# Designing a minibinder against a MaoC-like protein

The target is a MaoC-like domain-containing protein from Rhodocyclales.

Target sequence: MGIDLINAEIGAVLAECVCPARNKDELAQYAQASGDMNPLHLDEAFARKAGFDNLVVHGMLNMAVLGRLLTDHFESDAILGFSTRFEGVLKVGEPTRVSMSLLERNGEYAEVALEMLTDEGRRIVSGRAKVGL

Starting minibinder: WLGVDVTLWFAWKKKGELKLKKVKINGDELTIKKQKYDPKKGVLRALVEDKDGNRILLLVFLGKKDDGFVYFALKDLDDEEIELEEIEIN

The predicted pose of the binder on its target:
């Protein structure tokens, strides 16, 4: 069941998802898959020495969570563009909410806004996607 | 990557083959040197290069089994040619 991009109001929230907090094992799995072995994501002592109270979640993993919201709701071949801005640091133990809303549409494409926020409202990632109609 | 913008544009070919059309980081368009789509894994691998010659490996996962879009950067791919097929993804 897909989102009705044709009939939704501009500015409407089209979808959202509560994302449970990441744990250390998930970051290790992502590091192995991605090749990003920066100890900021893997070594608690290193992260604390760098000034964080826990391991830092990979920015690209957060981008991937926004991408998943897109592919959960749109056919993959309708996704024509995806952009993000990395605005905040997410740590192990911090749940988030991801959402997308309708920014604009014409007869060929819609643009959606995406964002990832912590429970306290701190913005981690913002983004946009271009979806073919 | 705090404060960085990343923008990816895609083209879909017949039978769902994905190609990366354009990449910008902080408004600067990067050169796509090589790319290859692995339909079995649902992974697009692209070697991109900025205006200073720095190379970045970009991995894009598409499809429901692979949990959507993922961007990876392997900084410091700077000394040798890398064959895209040799980079394993788990």
């Amino acid at each position: 069941m897909g989102i009705d991009l044709i009939n939704a109001e501009i500015g409407a929230v089209l979808a959202e998802c509560v994302c449970p907090a990441r744990n250390k094992d998930e970051l290790a799995q992502y590091a192995q898959a991605s090749g990003d072995m920066n100890p900021l994501h893997l070594d608690e002592a290193f992260a604390r020495k760098a000034g964080f109270d826990n391991l830092v979640v990979h920015g690209m993993l957060n981008m991937a969570v926004l991408g998943r919201l897109l592919t959960d709701h749109f056919e993959s071949d309708a996704i024509l563009g995806f952009s993000t801005r990395f605005e905040g640091v997410l740590k192990v133990g911090e749940p988030t909410r991801v959402s997308m809303s309708l920014l604009e549409r014409n007869g060929e494409y819609a643009e959606v806004a995406l964002e990832m926020l912590t429970d306290e409202g701190r913005r981690i990632v913002s983004g946009r996607a271009k979806v073919g109609l | 990557w705090l404060g960085v913008d990343v923008t990816l544009w895609f083209a879909w070919k017949k039978k769902g083959e994905l190609k990366l059309k354009k990449v910008k980081i902080n408004g600067d368009e990067l050169t796509i040197k090589k790319q290859k789509y692995d339909p079995k894994k649902g992974v697009l691998r692209a070697l991109v290069e900025d205006k200073d010659g720095n190379r970045i490996l970009l991995l894009v996962f598409l499809g429901k089994k692979d949990d959507g879009f993922v961007y990876f950067a392997l900084k410091d791919l700077d000394d040798e040619e890398i064959e895209l097929e040799e980079i394993e993804i788990n």

All structures and outcomes described here come from computed predictions of the complex and its interface, not from measurements.

## The binder's first strand and its neighbours

The first mutant was Val6→Phe/Leu8→Asn/Phe72→Tyr/Leu74→Glu. Binder Val6 and Leu8 made backbone hydrogen bonds with target Thr84 and Phe82, and Val6 also touched target Met63. Phe72 grazed target Tyr30 and Met60, and Leu74 grazed target Asp36. The mutant scored far below the starting design and could not be placed reliably on the target. Enlarging one hydrophobic side chain while making others more polar may have disrupted the fit.

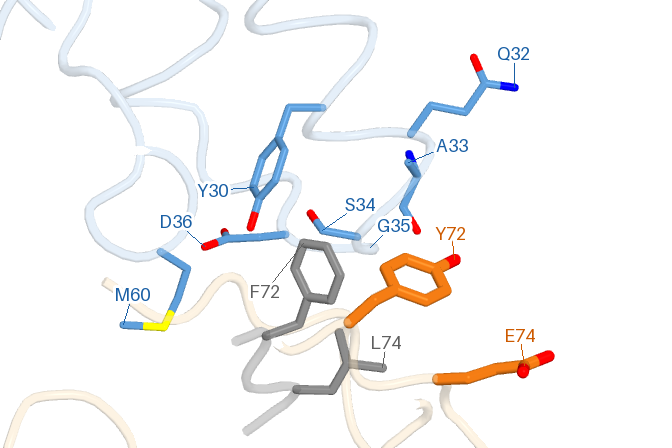
Phe72→Tyr/Leu74→Glu laid onto the earlier pose near target Tyr30, Asp36 and Met60, with old side chains gray, new ones orange and target residues blue. Throughout, dashed lines are the polar contacts of just the one model drawn; the text follows the consensus of the predictions, so the two can differ.

Val6→Ile/Asp67→Lys/Tyr71→Phe revisited position 6, replaced a residue salt-bridged to target Arg68, and altered a ring that skimmed target Tyr30 and Met60. The modelled interface improved, and this became the working design. Ile6 kept the backbone pairing and reached target Phe86, while binder Trp1 gained contact with target Met60. Lys67 gave up the salt bridge, and Phe71 remained peripheral. Better hydrophobic packing may explain the gain, though no substitution was isolated.

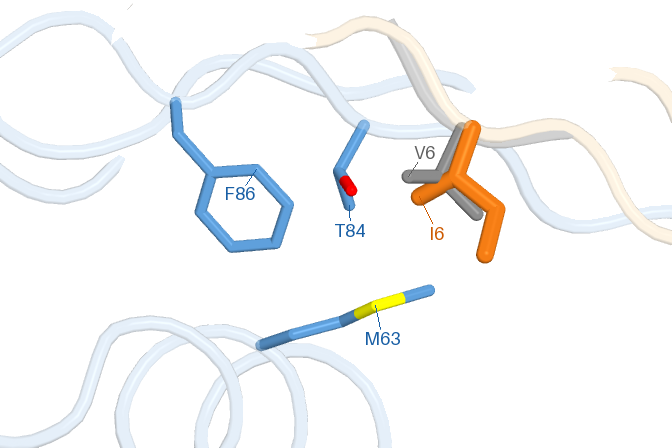
Val6→Ile with target Met63, Thr84 and Phe86.

In Asp5→Glu/Trp9→Glu, the original aspartate formed a salt bridge with target Arg85, and the tryptophan brushed target Leu80 and Gly81. The mutant scored level with the working design and was not kept. Both glutamates made only slight contact, suggesting that neither the salt bridge nor the ring at position 9 contributed much.

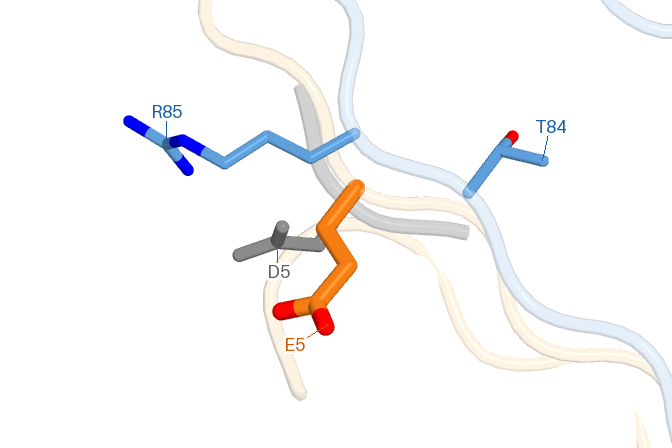
Asp5→Glu beside target Thr84 and Arg85.

Trp1→Phe/Leu2→Tyr/Asp5→Tyr/Trp12→Asn changed both ends of this segment along with the partner of target Arg85. Trp1 had rested on target Met60 and Phe86, Leu2 on target Glu87 and Gly88, and Trp12 on target Ser76 and Asp77. The result was a predicted loss. Phe1 preserved its contacts, but Tyr2 lost target Glu87 and Tyr5 could form no salt bridge. Asn12 hydrogen-bonded to the backbone of target Asp77 but left Ser76, perhaps being too small to replace an indole.

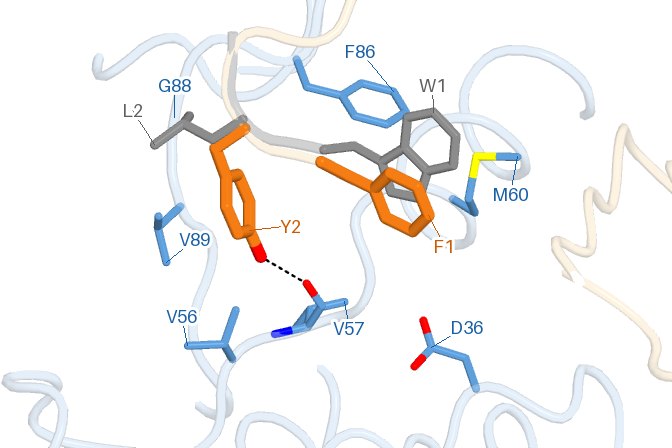
Leu2→Tyr/Trp1→Phe near target Met60, Phe86 and Gly88.

Next came Leu2→Thr/Thr7→Pro/Lys67→Ala. Leu2 lay against target Glu87 and Gly88, Thr7 against target Ser83, and Lys67 loosely beside target Arg68 and Thr71. The modelled interface deteriorated sharply, leaving no dependable binding pose. Proline is the likeliest cause, since it lacks an amide hydrogen and would distort the strand that pairs with the target.

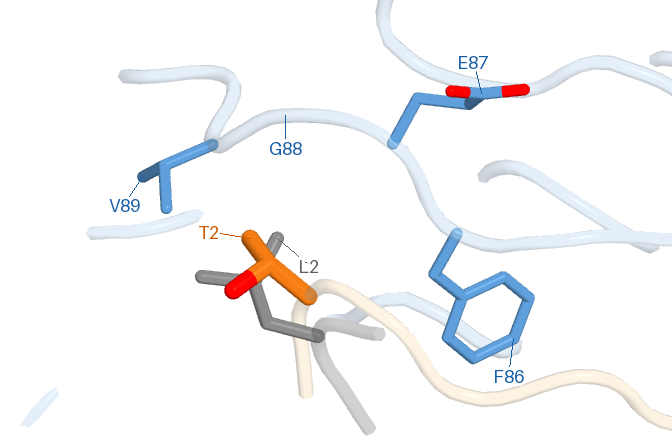
Leu2→Thr beside target Glu87, Gly88 and Val89.

Gly3→Leu/Phe10→Tyr/Phe72→Leu involved two residues paired to the target backbone, Gly3 at Phe86 and Phe10 at Leu80, plus a ring grazing target Tyr30 and Ser34. It scored far below the working design. Tyr10 added contact with target Ile79, and Leu72 met target Met60. However, Leu3 lost glycine's backbone hydrogen bond to target Arg85, while binder Trp1 left target Met60 and Leu2 left target Glu87. A side chain at position 3 may have displaced the binder's N-terminus.

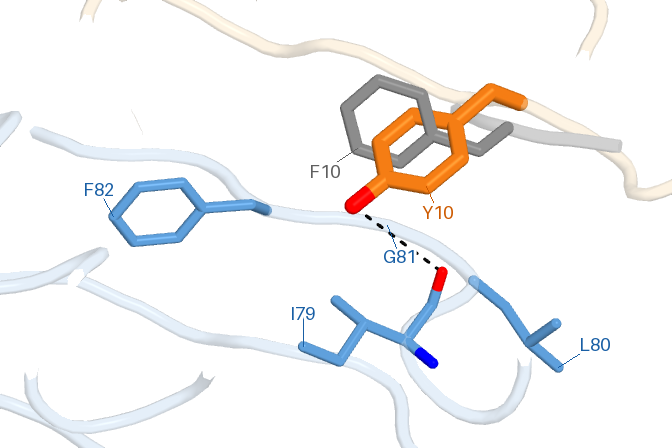
Phe10→Tyr with target Ile79, Leu80 and Phe82.

Asp5→Glu/Val70→Ala lengthened the acid facing target Arg85 and trimmed a valine lightly touching target Tyr30 and Ala64. There was no appreciable predicted change. Glu5 touched the arginine without a salt bridge, and Ala70 stayed peripheral. Binder Ile6 and Thr7 gained hydrogen bonds to target Ser83, while binder Gly68 lost one to target Thr71. These small changes may have balanced out, and the working design stood.

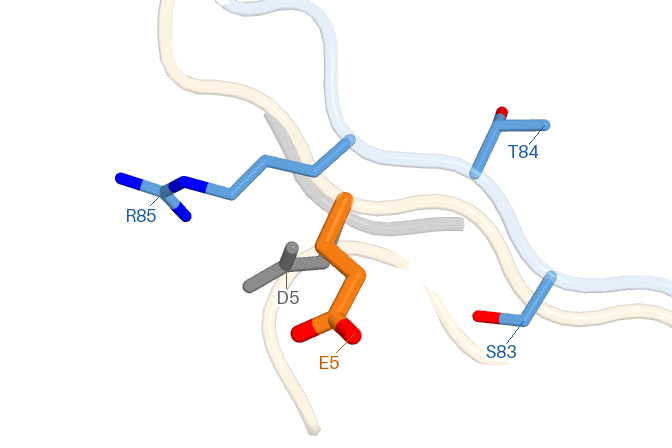
Asp5→Glu alongside target Ser83, Thr84 and Arg85.

Val4→Arg/Asp5→Tyr/Leu8→Ala/Ala73→Ser again replaced the salt-bridging aspartate. Val4 and Leu8 paired with the backbone of target Phe86 and Phe82, while Ala73 had no lasting contact. The modelled interface deteriorated. The pairing at both positions survived, and Ser73 reached target Ser34, but binder Phe10 lost its packing against target Leu80 and Gly3 its bond to target Arg85. Shrinking Leu8 may have removed support for the strand.

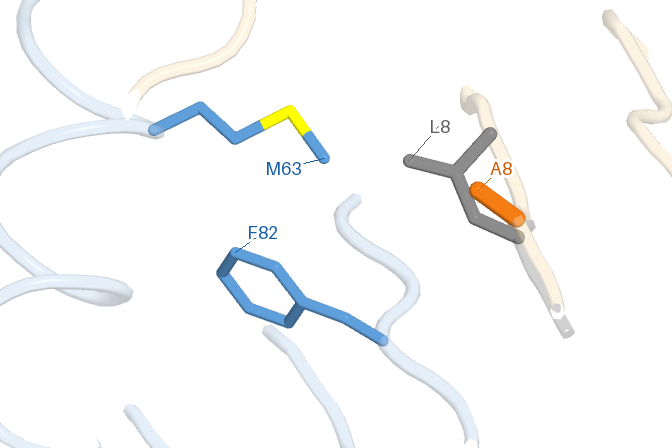
Leu8→Ala near target Met63 and Phe82.

## The strands facing the target's helices

Leu8→Val/Asp66→Ser/Phe71→Leu/Phe72→Pro replaced the backbone partner of target Phe82 and three marginal residues. Asp66 lay near target Arg68 and Asp72, Phe71 near target Tyr30 and Met60, and Phe72 near target Tyr30 and Ser34. This mutant scored below the working design. Val8 nestled against target Phe82 and Pro72 against target Met60, but Ser66 had no stable contact and binder Gly68 lost its bond to target Thr71. Proline may have bent the strand that carries it.

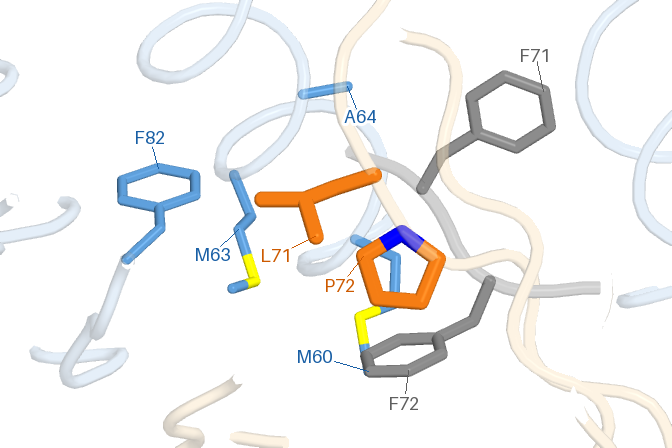
Phe71→Leu/Phe72→Pro, with the old binder laid onto the new pose, near target Met60, Met63, Ala64 and Phe82.

In Trp1→Met/Asp5→Glu/Leu62→Phe/Ile87→Val, the old residues respectively touched target Met60 and Phe86, bridged to target Arg85, skimmed target Ser76, and leaned on target Tyr30 and Ala33. A predicted gain made this the new working design. Met1 retained the tryptophan's partners and Phe62 pressed against target Ser76, while Glu5 and Val87 made lighter contact than their predecessors. Binder Val4 now packed against target Phe86, and the hydrogen bonds to target Ser83 reappeared. Glu5 and those bonds had brought no gain before, so the altered hydrophobic packing seems the better explanation.

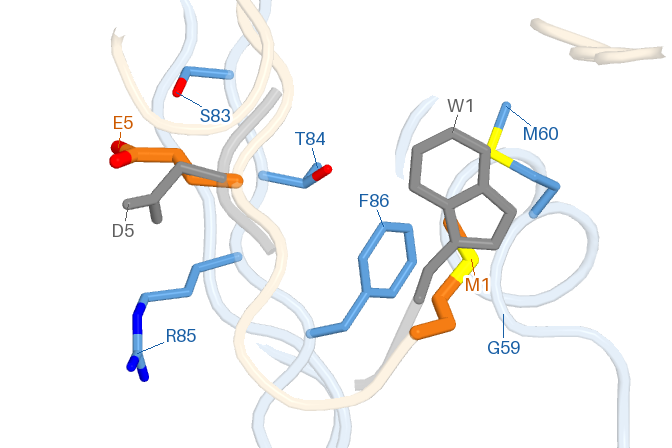
Trp1→Met/Asp5→Glu with target Met60, Arg85 and Phe86.

Met1→Glu/Glu5→Lys/Trp12→Leu/Asp66→Glu followed. Met1 covered target Met60 and Phe86, Glu5 grazed target Arg85, and Asp66 grazed target Asp72. Trp12 lay on target Ser76 and Asp77 and hydrogen-bonded to the backbone of target Ile79. The predicted loss was large. Glu1 abandoned target Met60 and sat near target Asp36, Lys5 approached the likewise positive Arg85, and Leu12 could not make the hydrogen bond. An acid at a hydrophobic site beside another acid was probably costly, though it was not tested alone.

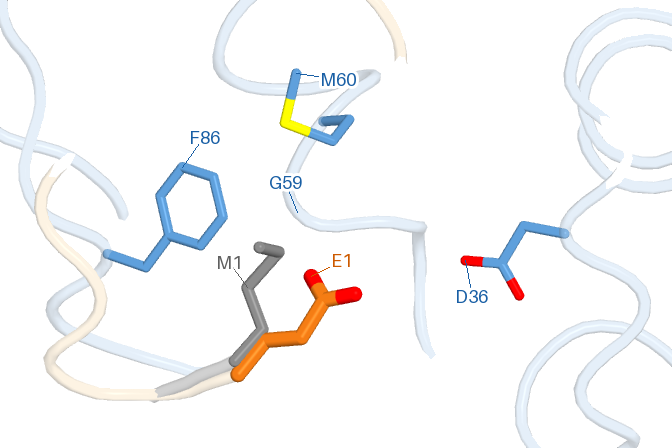
Met1→Glu near target Asp36, Met60 and Phe86.

Glu5→Ile/Trp12→Tyr/Glu85→Ile changed the same neighbours of target Arg85 and Ser76, plus a loop glutamate with no persistent contact. The mutant scored below the working design. Yet Ile5 lay against target Arg85, Tyr12 hydrogen-bonded to the backbone of target Ser76 and Ile79, and Ile85 reached target Gln32 and Ala33. These contacts do not explain the loss.

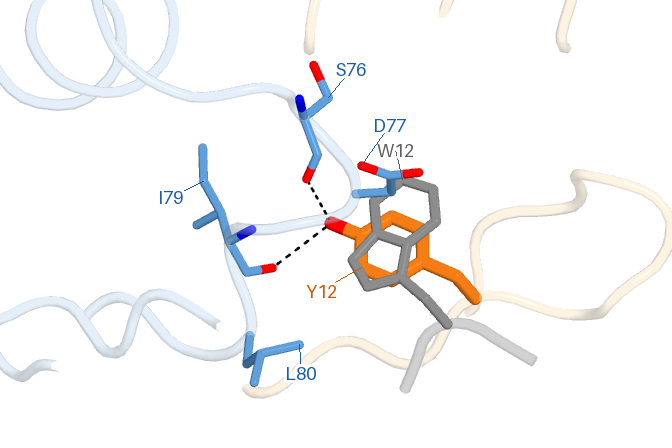
Trp12→Tyr with target Ser76, Asp77 and Ile79.

Phe71→Met/Asn90→Asp replaced a ring that now sat against target Met60, Met63 and Phe82, and a terminal residue skimming target Arg68. The modelled interface was essentially unchanged, so neither substitution was kept. Met71 retained both target methionines and made a backbone hydrogen bond to target Tyr30, while Asp90 only brushed target Gln29. A flexible hydrophobic chain apparently could stand in for the ring.

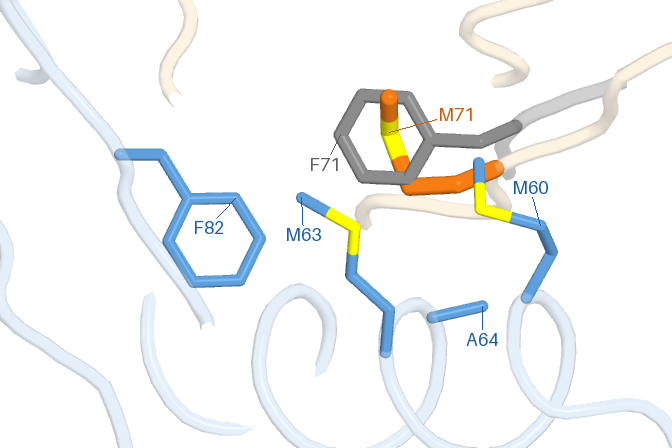
Phe71→Met among target Met60, Met63, Ala64 and Phe82.

For Val48→Leu/Gly68→Ala/Phe72→Ala, the valine had no regular target contact, the glycine's backbone bonded to target Thr71, and the phenylalanine touched target Tyr30 and Ala33. The mutant scored on a par with the working design, which was retained. Leu48 stayed out of the interface, Ala68 traded the bond for packing against target Ala64 and Arg68, and Ala72 met target Ser34. The ring at position 72 seemed dispensable in this arrangement.

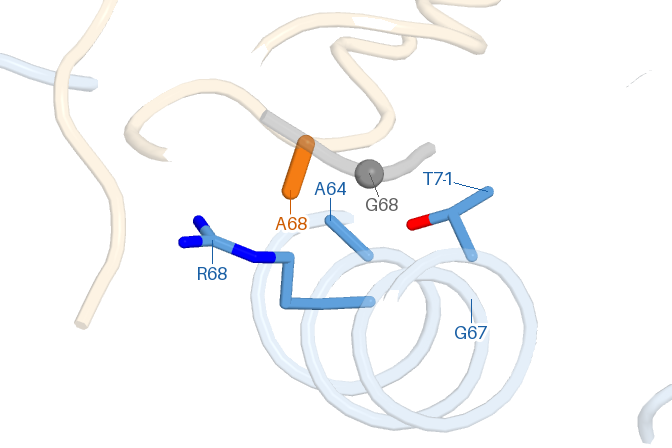
Gly68→Ala beside target Ala64, Gly67, Arg68 and Thr71.

## The paired strand and the loop beside target Thr71

Gly3→Tyr/Phe10→Ile/Asp66→Leu returned to the backbone partners of target Phe86 and Leu80, along with the aspartate bordering target Asp72. The modelled interface deteriorated severely. Ile10 kept its hold on target Leu80, and Leu66 made no lasting contact. Tyr3 lost the backbone pairing and took over target Met60 and Phe86 from binder Met1, while Leu2 left target Glu87. As with Leu3, added bulk seemed to dislodge the N-terminus, although position 10 changed in both mutants too.

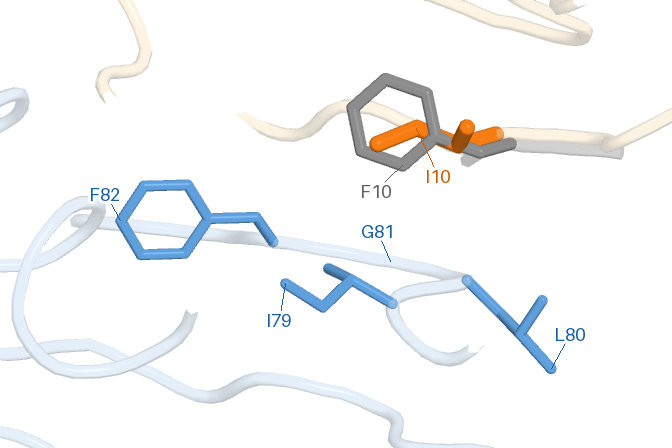
Phe10→Ile with target Ile79, Leu80 and Phe82.

Glu5→Arg/Phe71→Ile/Phe72→Trp reversed the charge beside target Arg85 and replaced two rings, Phe71 on target Met60, Met63 and Phe82, and Phe72 on target Tyr30 and Ala33. Neither a predicted gain nor a loss resulted, and the mutant was set aside. Ile71 moved to target Ser34, and Trp72 took up target Met60, perhaps compensating. Arg5 was tolerated against target Arg85, which suggests that charge alone at position 5 did not account for the earlier large loss with Lys5.

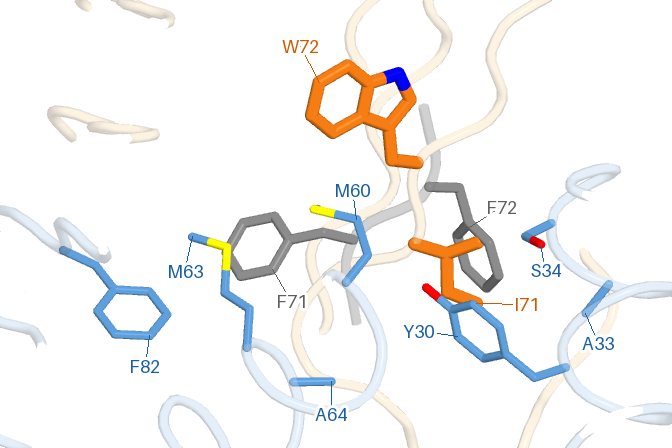
Phe71→Ile/Phe72→Trp near target Tyr30, Ser34, Met60 and Met63.

Val48→Leu/Phe69→Lys combined a position away from the target with a loop ring resting on target Gly67, Thr71 and Phe82. It scored above the working design and replaced it. Neither new residue made a stable target contact, but binder Phe62 gained target Thr71, Val70 gained target Ala64, and Gly68 formed a backbone hydrogen bond to target Arg68. Binder Ile6 lost target Met63. Removing the ring may have let its neighbours settle more favorably. Leu48 had already appeared in a neutral mutant, which points to Lys69 without proving it responsible.

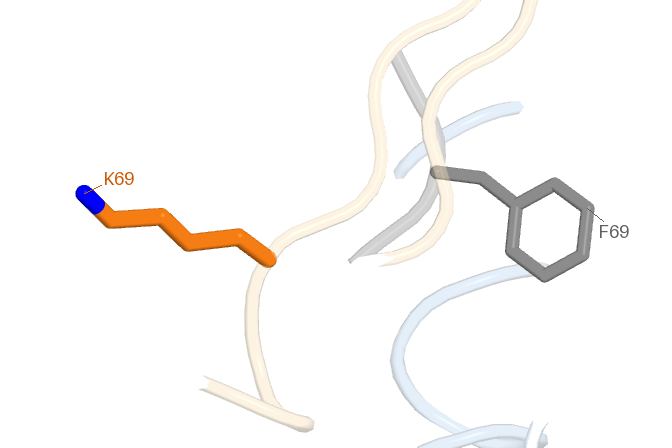
Phe69→Lys, with the old binder laid onto the new pose and no target residue close enough to be drawn.

In Val4→Lys/Trp9→Glu/Val70→Ser, Val4 had both paired and packed with target Phe86, Trp9 had skimmed target Leu80 and Gly81, and Val70 had touched target Ala64, Gly67, Arg68 and Thr71. The modelled interface held steady, and the working design stayed. Lys4 kept the backbone pairing and Glu9 remained marginal. Ser70 covered less of the helix but hydrogen-bonded to the backbone of target Gly67, possibly offsetting the lost packing. The bonds to target Ser83 disappeared without evident cost.

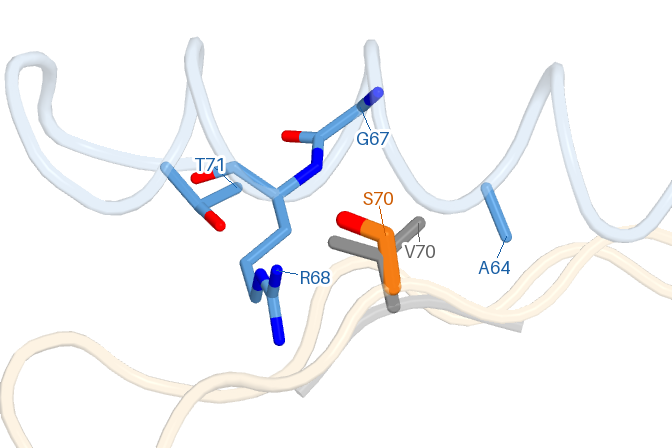
Val70→Ser against target Ala64, Gly67, Arg68 and Thr71.

Leu8→Phe/Phe61→Asn/Phe72→Asp changed one residue outside the interface, Phe61, and two within it. Leu8 touched target Met63 and paired with target Phe82. Phe72 now lay against target Met63, Ala64 and Phe82, with a backbone bond to target Tyr30. The mutant scored far below the working design. Phe8 retained its contacts, but Asp72 had none that lasted, and the binder shifted, pulling Ile6 off target Met60 and Phe10 off target Ile79. A charge probably could not occupy this hydrophobic patch, and Asn61 may also have weakened the binder's fold.

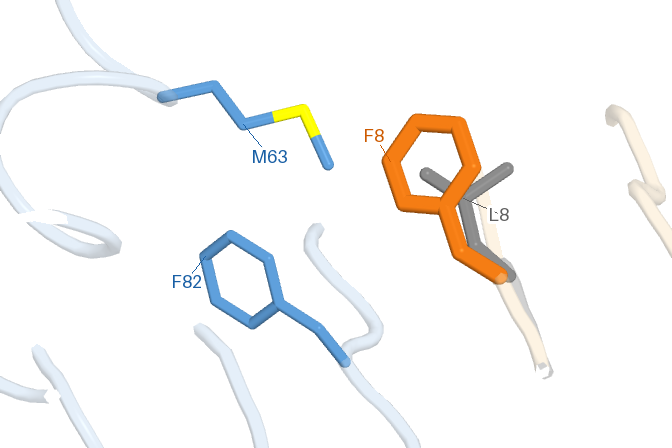
Leu8→Phe with target Met63 and Phe82.

## The resulting interface

The best design overall carried Trp1→Met/Asp5→Glu/Val6→Ile/Val48→Leu/Leu62→Phe/Asp67→Lys/Phe69→Lys/Tyr71→Phe/Ile87→Val. It scored far above the starting design, and its interface was predicted with confidence.

Final minibinder: MLGVEITLWFAWKKKGELKLKKVKINGDELTIKKQKYDPKKGVLRALLEDKDGNRILLLVFFGKKDKGKVFFALKDLDDEEIELEEVEIN

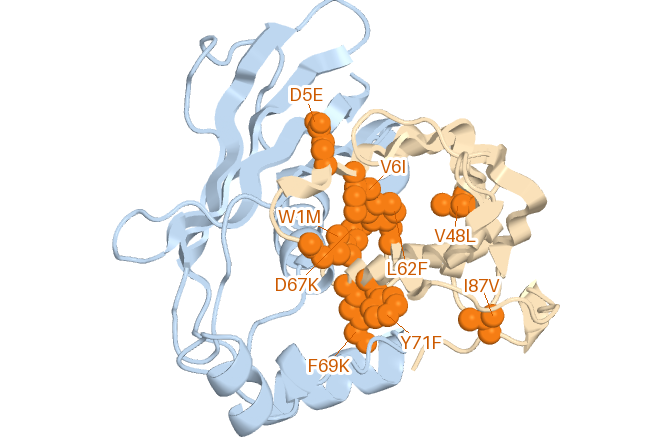
The whole final complex, with the target pale blue, the binder pale orange and side chains that differ from the start as orange spheres.

The predictions favor a binder that pairs its backbone with the target strand from Leu80 to Phe86, here through binder positions 3, 4, 6, 8 and 10. They favor glycine at 3, a hydrophobic residue such as methionine at 1, and isoleucine at 6, the latter two covering target Met60 and Phe86. Leu8 against target Met63, Phe10 against target Ile79 and Leu80, and Trp12 against target Ser76 and Asp77 complete this edge. Every mutant that replaced one of those three scored lower, though always with other substitutions present.

Against the target's helices, the predictions favor mostly hydrophobic side chains at binder positions 62 and 70 to 74, with latitude in size and shape. Position 69 did not need to touch the target, and lysine was compatible with a predicted gain there. Charge pairing appeared secondary. Binder Lys67 ended in a salt bridge with target Glu75, but the original bridges to target Arg68 and Arg85 were both given up, and positions 5 and 9 tolerated new charged residues.

The predictions argue against proline within the interface strands, bulk at binder position 3, and acids at positions 1 and 72, where the target presents hydrophobic surface.